Nanobody substitutions against molybdenum cofactor guanylyltransferase

The starting design is a 123-residue nanobody that rests its CDR loops and part of its framework against helices and loops of molybdenum cofactor guanylyltransferase from Betaproteobacteria. The structures and all effects on binding are a prediction model's estimates, presumably sensible but never measured.

Target sequence: MIDKTDITGLILAGGRGSRMGGIDKGLQNYQGMPMAMHALLRLAPQVGQAMVNANRNLGAYEAMGVPVWPDNLPDFAGPLAGLAVGLERCETPYLATVPCDCPRFPLDLVERLAGELARQDADIAMAATLQNGQLRTQPVFCLMKTSLLPSLLAFLQSGQRKIDAWTAMHRCVEVRFDDAAAFAGANTLAELQQLP

Starting nanobody: QVQLQESGGGLVQPGGSLRLSCAASGFTSDNVVMNWVRQAPGEGREWVSSIILSTGRTYYADSVKGRFTIARDNVKNTLYLLMDSLKSDDTAVYYCARDDLRRTSGEDPFTSWGQGTQVTVSS

This is the structural model for those sequences.
Amino acid sequence: MIDKTDITGLILAGGRGSRMGGIDKGLQNYQGMPMAMHALLRLAPQVGQAMVNANRNLGAYEAMGVPVWPDNLPDFAGPLAGLAVGLERCETPYLATVPCDCPRFPLDLVERLAGELARQDADIAMAATLQNGQLRTQPVFCLMKTSLLPSLLAFLQSGQRKIDAWTAMHRCVEVRFDDAAAFAGANTLAELQQLP
Amino acid sequence: QVQLQESGGGLVQPGGSLRLSCAASGFTSDNVVMNWVRQAPGEGREWVSSIILSTGRTYYADSVKGRFTIARDNVKNTLYLLMDSLKSDDTAVYYCARDDLRRTSGEDPFTSWGQGTQVTVSS
């Protein structure tokens, strides 16, 4: 059994927010609270400690009271750069990740990922949801061994960038969650909130 | 379900202090976040402070950090907001709100709300 004290949670807030006109999605309010704070309050009880990956507005993220780490790979962008910094700074055997713009992810997310990772002796567990009869992987919601950092760095140095190509190199399991809406991102929630 | 009732609001001068209370039935789980959220007239809701009951960890909006303190009394099932150095910008209706972290939900993260208590800061 993987205990939650052996798991560090990482909120991925390092994206440029291109779908929202370049704004910092983690600092957008959902029902009066910043998205990243929603994510933090939901993730923190599921893990032993939490931290944030962010590349701008660092003071605002630091005000949330957890460590904040910017990307440290100057030629790489995207969620794998944030993951690499998370694995580097992680002081526990396992790292769990969530995006900063999903305020409603399951409250048993990390427990179920850890259970399947241990049961199947896997390196990576990723959430997956059933959408229109098709199972869709949610790779930004994952749990992995911190020992994978060298593999990720080599993958990025080889010029590859796709997370599914990297995870395919390891023992990876998909963990099914039935409530696909719980994995909805910020733009989807804002649109729903604005409906009459 | 949980019922929440705020009290302790009132009229106060700038620089003054107030203590808000939220009486709650059923602080029965470690997987609960209790929140203070405020709403000024004509404005959207603004998150103020949170406490995770399982760990006791507290969080504050930048606008109130250093001036407000969230606390709880498990014996009385009461949530408090201790408000110091009040400014006119703090004028609002203050709500306590509960997020039941044991639910898997694609719904509103605040599952229970109180009726609110008015805080008015004016000279």

Residues are numbered sequentially along each chain, without an antibody numbering scheme. The target's helical L41 lies against the binder's V33, S50, I52 and Y59, within a nonpolar patch that includes target M37, L40, A44 and P45. The binder's framework W47 covers target M33 and M37 and forms a backbone-to-backbone hydrogen bond with target G32. CDR3 extends across the target's Y30, Q31, H38, R104 and L107. Each mutant is compared with the parent, meaning the best design so far.

What happens when S54→F in CDR2 is combined with D100→Y in CDR3? Predicted affinity is lower. In the parent, S54 has no lasting contact with the target and D100 only grazes target L107. The mutant cannot be placed reliably, so there is no evidence that either ring finds a partner, and neither can be singled out as the cause.

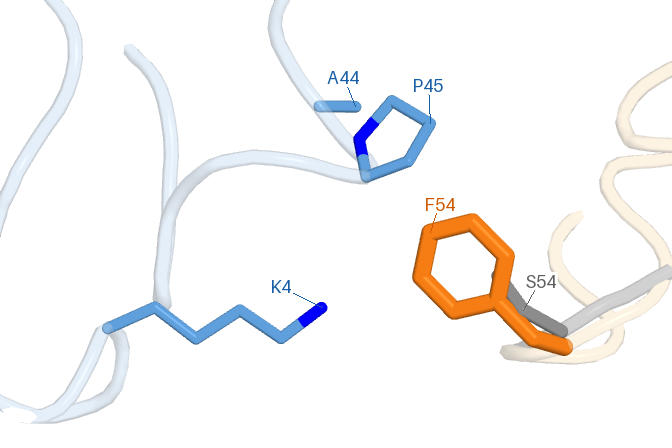
S54→F is overlaid on the parent's pose near target K4, A44 and P45, with the old side chain gray, the new one orange and target residues blue. Dashes in these pictures mark polar contacts in a single prediction; the text counts only contacts that most of the models share.

How does D100→F fare alone? Predicted binding is weaker, and the pose is uncertain. The aspartate's faint contact with target L107 does not explain this. Its small, charged side chain may suit the solvent or the shape of CDR3 better than a nonpolar ring does.

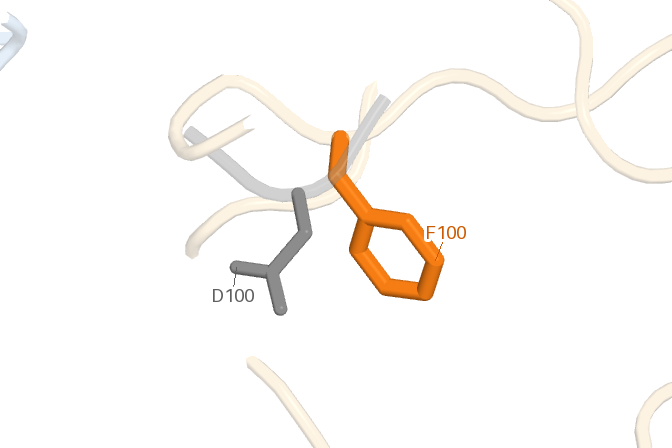
D100→F is shown with no target residue near enough to draw.

What follows from R57→H and Y59→L together in CDR2? The pair has lower predicted affinity. The parent's R57 hydrogen-bonds to the backbone of target A44, while Y59 lies across target M37, L40 and L41. Shorter side chains may fall short of these partners, but no dependable pose confirms this or separates the two effects.

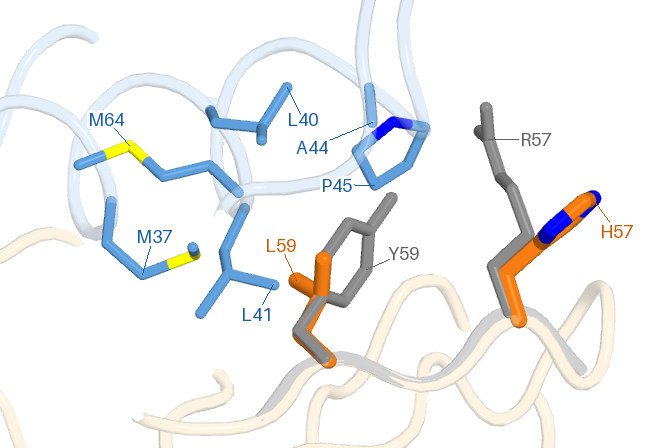
R57→H and Y59→L are overlaid on the parent's pose beside target M37, L40, L41 and A44.

What does L101→W do in CDR3? It weakens predicted binding. Leucine fits against target P45 and L107, whereas the mutant's placement is unresolved. Tryptophan is also hydrophobic, but its broad, rigid rings may not fit the same space.

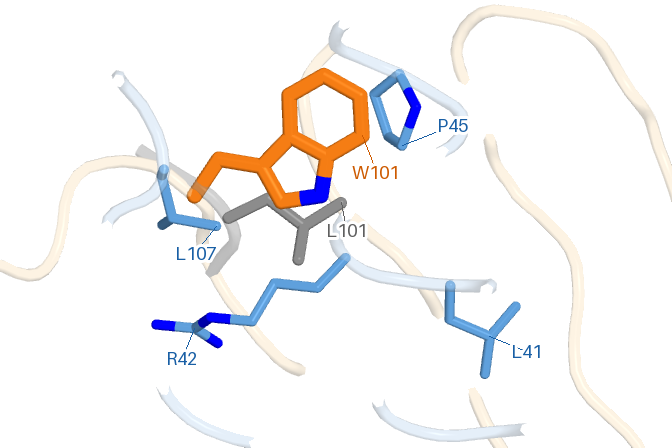
L101→W is superimposed on the parent's pose among target L41, R42, P45 and L107.

How does the design respond to N35→W in CDR1? Predicted affinity falls. Asparagine just brushes target M33 and L41. A larger side chain could in principle close that gap, but the mutant has no trustworthy pose, and tryptophan may instead crowd its neighbours.

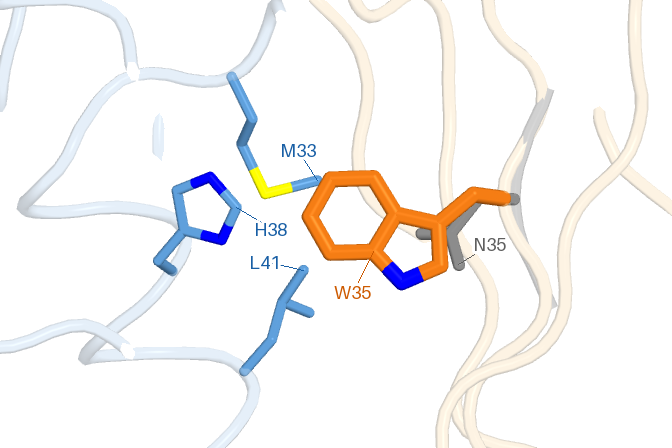
N35→W is overlaid on the parent's pose near target M33, H38 and L41.

What is the effect of L101→Y? Binding is predicted to be weaker, with no reliable placement. As with tryptophan, an aromatic ring may be a poor replacement for the compact, branched leucine against target P45 and L107.

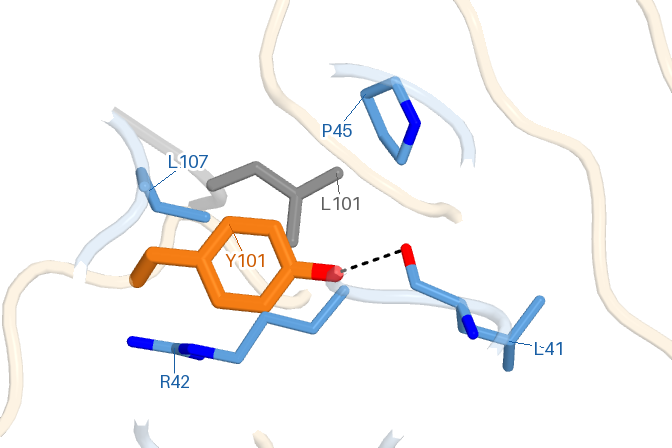
L101→Y appears with target L41, R42, P45 and L107.

Where does R57→Y leave the design? Its predicted affinity is lower. Arginine's long, flexible side chain donates a hydrogen bond to the backbone of target A44. Tyrosine may be unable to match that geometry, although the mutant's pose is too uncertain to tell.

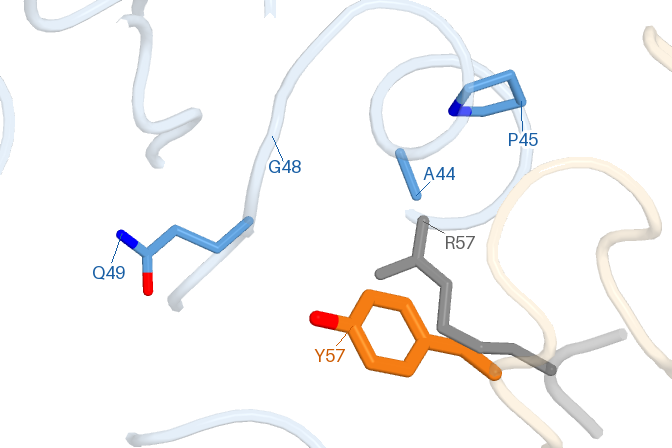
R57→Y appears beside target A44, P45, G48 and Q49.

What comes of pairing I52→Y with Y59→W? Predicted binding is weaker. Both original residues press against target L41, with I52 also reaching target P45 and Y59 reaching target M37 and L40. Enlarging both may overfill an occupied patch, but the new contacts cannot be established.

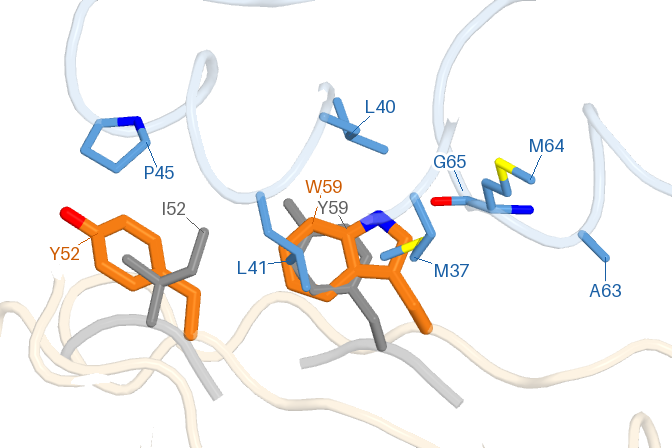
I52→Y and Y59→W are shown with target M37, L40, L41, P45 and M64.

How do R57→V and D100→A perform together? They lower predicted affinity and leave the pose in doubt. Valine's side chain cannot make arginine's hydrogen bond to target A44, and alanine removes an acid that scarcely meets target L107. Every replacement tried at either position has fared worse, so either could contribute.

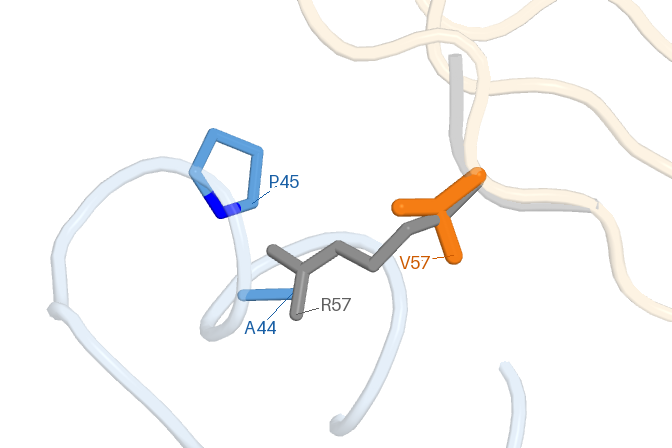
R57→V is superimposed on the parent's pose next to target A44 and P45.

What results from L101→F with G106→S? This mutant is predicted to bind more weakly and has no dependable pose. Phenylalanine puts another ring where leucine meets target P45 and L107. The binder's G106 hydrogen-bonds through its backbone to target R104, and serine might restrict the loop shape that allows this. The two effects are not separated.

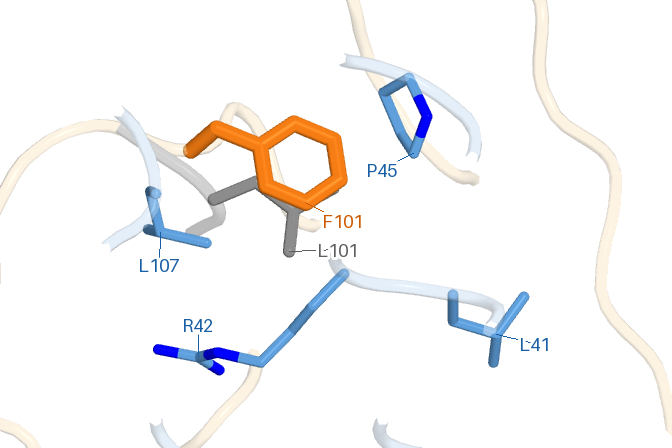
L101→F is shown among target L41, R42, P45 and L107.

What does T55→I do in CDR2? Predicted affinity is far higher, and this mutant replaces the starting design as the parent. Threonine has no persistent target contact, whereas isoleucine rests against target A44. Exchanging a hydroxyl for more hydrocarbon plausibly extends the nonpolar interface along the helix. Elsewhere, target R104 gains a salt bridge with binder D99 and a hydrogen bond with the backbone of binder R103, so the benefit may not be purely local.

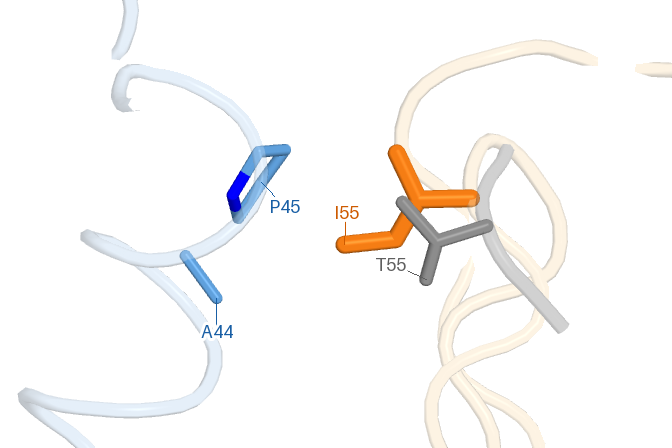
T55→I appears beside target A44 and P45.

How does T104→D in CDR3 compare with this parent? Its predicted binding is weaker. Threonine lightly touches target Y30 and R104, while aspartate keeps no regular contact. An acid placed near an arginine does not necessarily form a salt bridge.

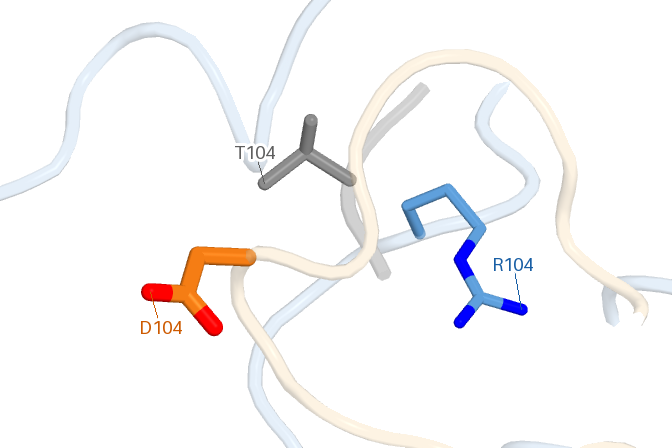
The binder's T104→D is shown with target R104.

What about T104→Q at the same position? Predicted affinity is lower, even though glutamine forms a hydrogen bond to target D179. The contacts do not account for this. Since aspartate also fares worse, threonine's branched side chain may help shape the loop, and the parent keeps it.

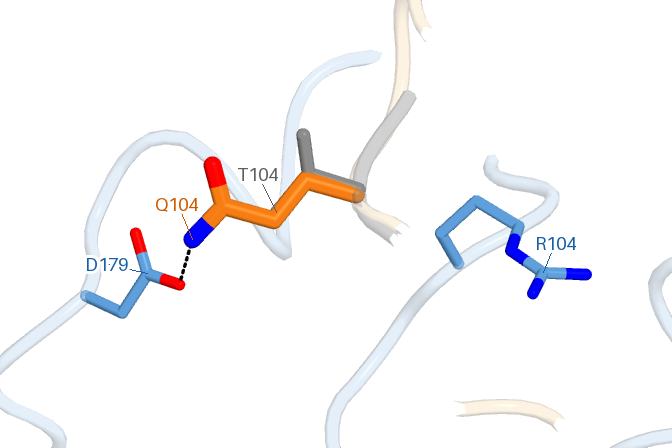
The binder's T104→Q is shown with target R104 and D179.

What happens with N31→D in CDR1 and D108→P in CDR3? Predicted binding is stronger, and both substitutions join I55 in the new parent. Binder D31 sits against target L107, which asparagine only skims. Binder D108 has only marginal contact with target Q31 by this stage, and proline lightly touches target Q31 and P196.

The surrounding contacts also change. Binder S105 gains a backbone hydrogen bond to target R104 and a hydrogen bond to target D179. Meanwhile, binder D99 and R103 lose their bonds to target R104, binder R45 loses one to target Q31, and binder R103 approaches the similarly charged target R42. Proline may steady a loop shape that is favorable overall, but neither substitution is tested alone.

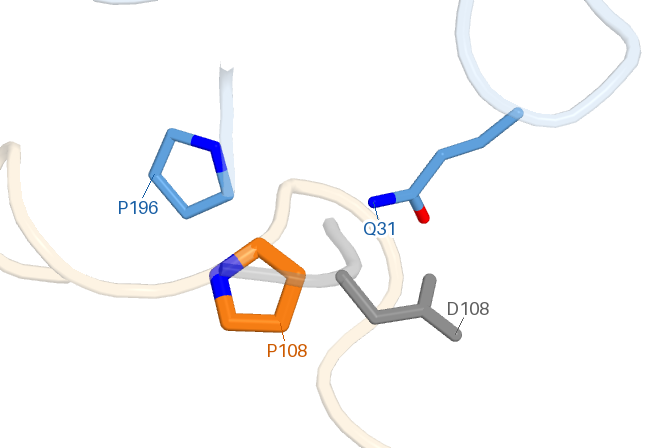
D108→P appears with target Q31 and P196.

How does the design fare with P108→D and F110→E? Predicted affinity is much lower. The parent's F110 lies against target Q31, M33 and H38, whereas glutamate only grazes Q31. The restored aspartate loses proline's light contacts. Farther away, binder D31, I55 and K65 lose their contacts with target L107, A44 and A63, respectively. Replacing a packed ring with a charge is a likely cost, though losing proline may matter too.

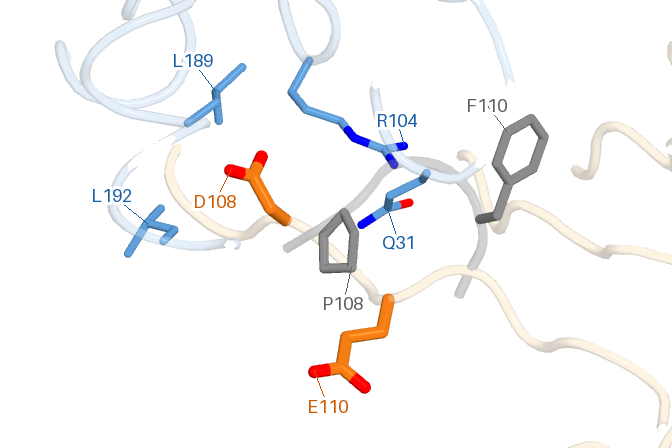
P108→D and F110→E are shown near target Q31, R104, L189 and L192, with the parent overlaid on the mutant's pose.

What is the outcome of I52→W with S105→V? Predicted binding is far weaker, and the mutant cannot be positioned with confidence. Tryptophan may crowd target L41 and P45, where isoleucine fits. Serine nestles against target A181 and A182 while bonding to target D179 and R104, and valine adds bulk there without a hydroxyl. Either substitution, or both, could be responsible.

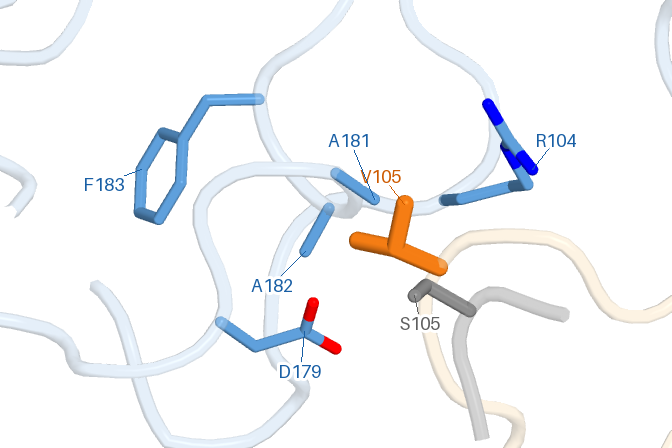
S105→V is overlaid on the parent's pose near target R104, D179, A181 and A182.

What does S50→W do in CDR2? It lowers predicted affinity. Serine touches target L41, while tryptophan spreads over target M37, L40, L41 and A44 and hydrogen-bonds to the backbone of target M64. However, the nanobody shifts. Its W47 trades the backbone bond with target G32 for one with target A63 and meets M64, while its R45 bonds to G32 instead. Binder I52 leaves target L41, and binder D31 leaves target L107. The ring's local gains apparently do not repay the disruption.

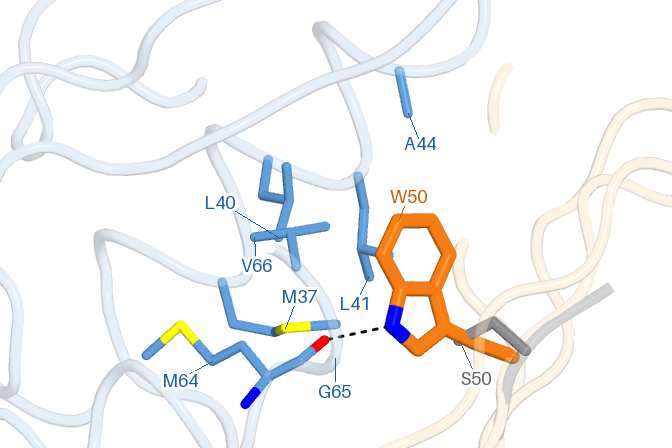
S50→W is shown with target M37, L40, L41, A44 and M64, with the parent overlaid on the mutant's pose.

The best design overall carries N31→D, T55→I and D108→P. Its predicted affinity is far higher than that of the starting design, and its interface is modelled with confidence.

Final nanobody: QVQLQESGGGLVQPGGSLRLSCAASGFTSDDVVMNWVRQAPGEGREWVSSIILSIGRTYYADSVKGRFTIARDNVKNTLYLLMDSLKSDDTAVYYCARDDLRRTSGEPPFTSWGQGTQVTVSS

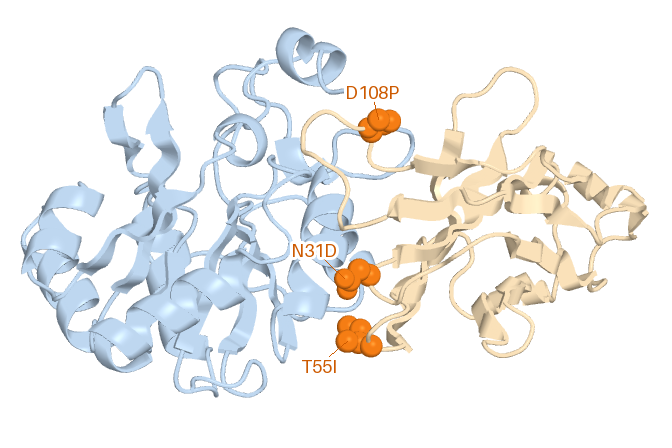
The whole final complex shows the target in pale blue and the binder in pale orange, with side chains that differ from the start as orange spheres.

Against this target, the predictions favor close nonpolar coverage of the helix around L41. The binder supplies it through V33, a small S50, an aliphatic I52 and an aromatic Y59. Extending that coverage to target A44 with I55 is the only gain traced to a single substitution. In the framework, W47 holds target G32, M33 and M37, while D62 and K65 meet target A63.

In CDR3, the predictions favor leucine at 101 beside target L107, threonine at 104, a small hydrogen-bonding serine at 105 near target D179, and the rings of P109 and F110 against target Q31 and H38. Binder D31 and P108 are supported as a pair. The predictions disfavor aromatic replacements at binder positions 35, 50, 57, 100 and 101 and, on the evidence of double mutants only, larger residues at 52 or an acid at 110. They favor filling the edge of the existing patch over adding bulk where the binder already fits.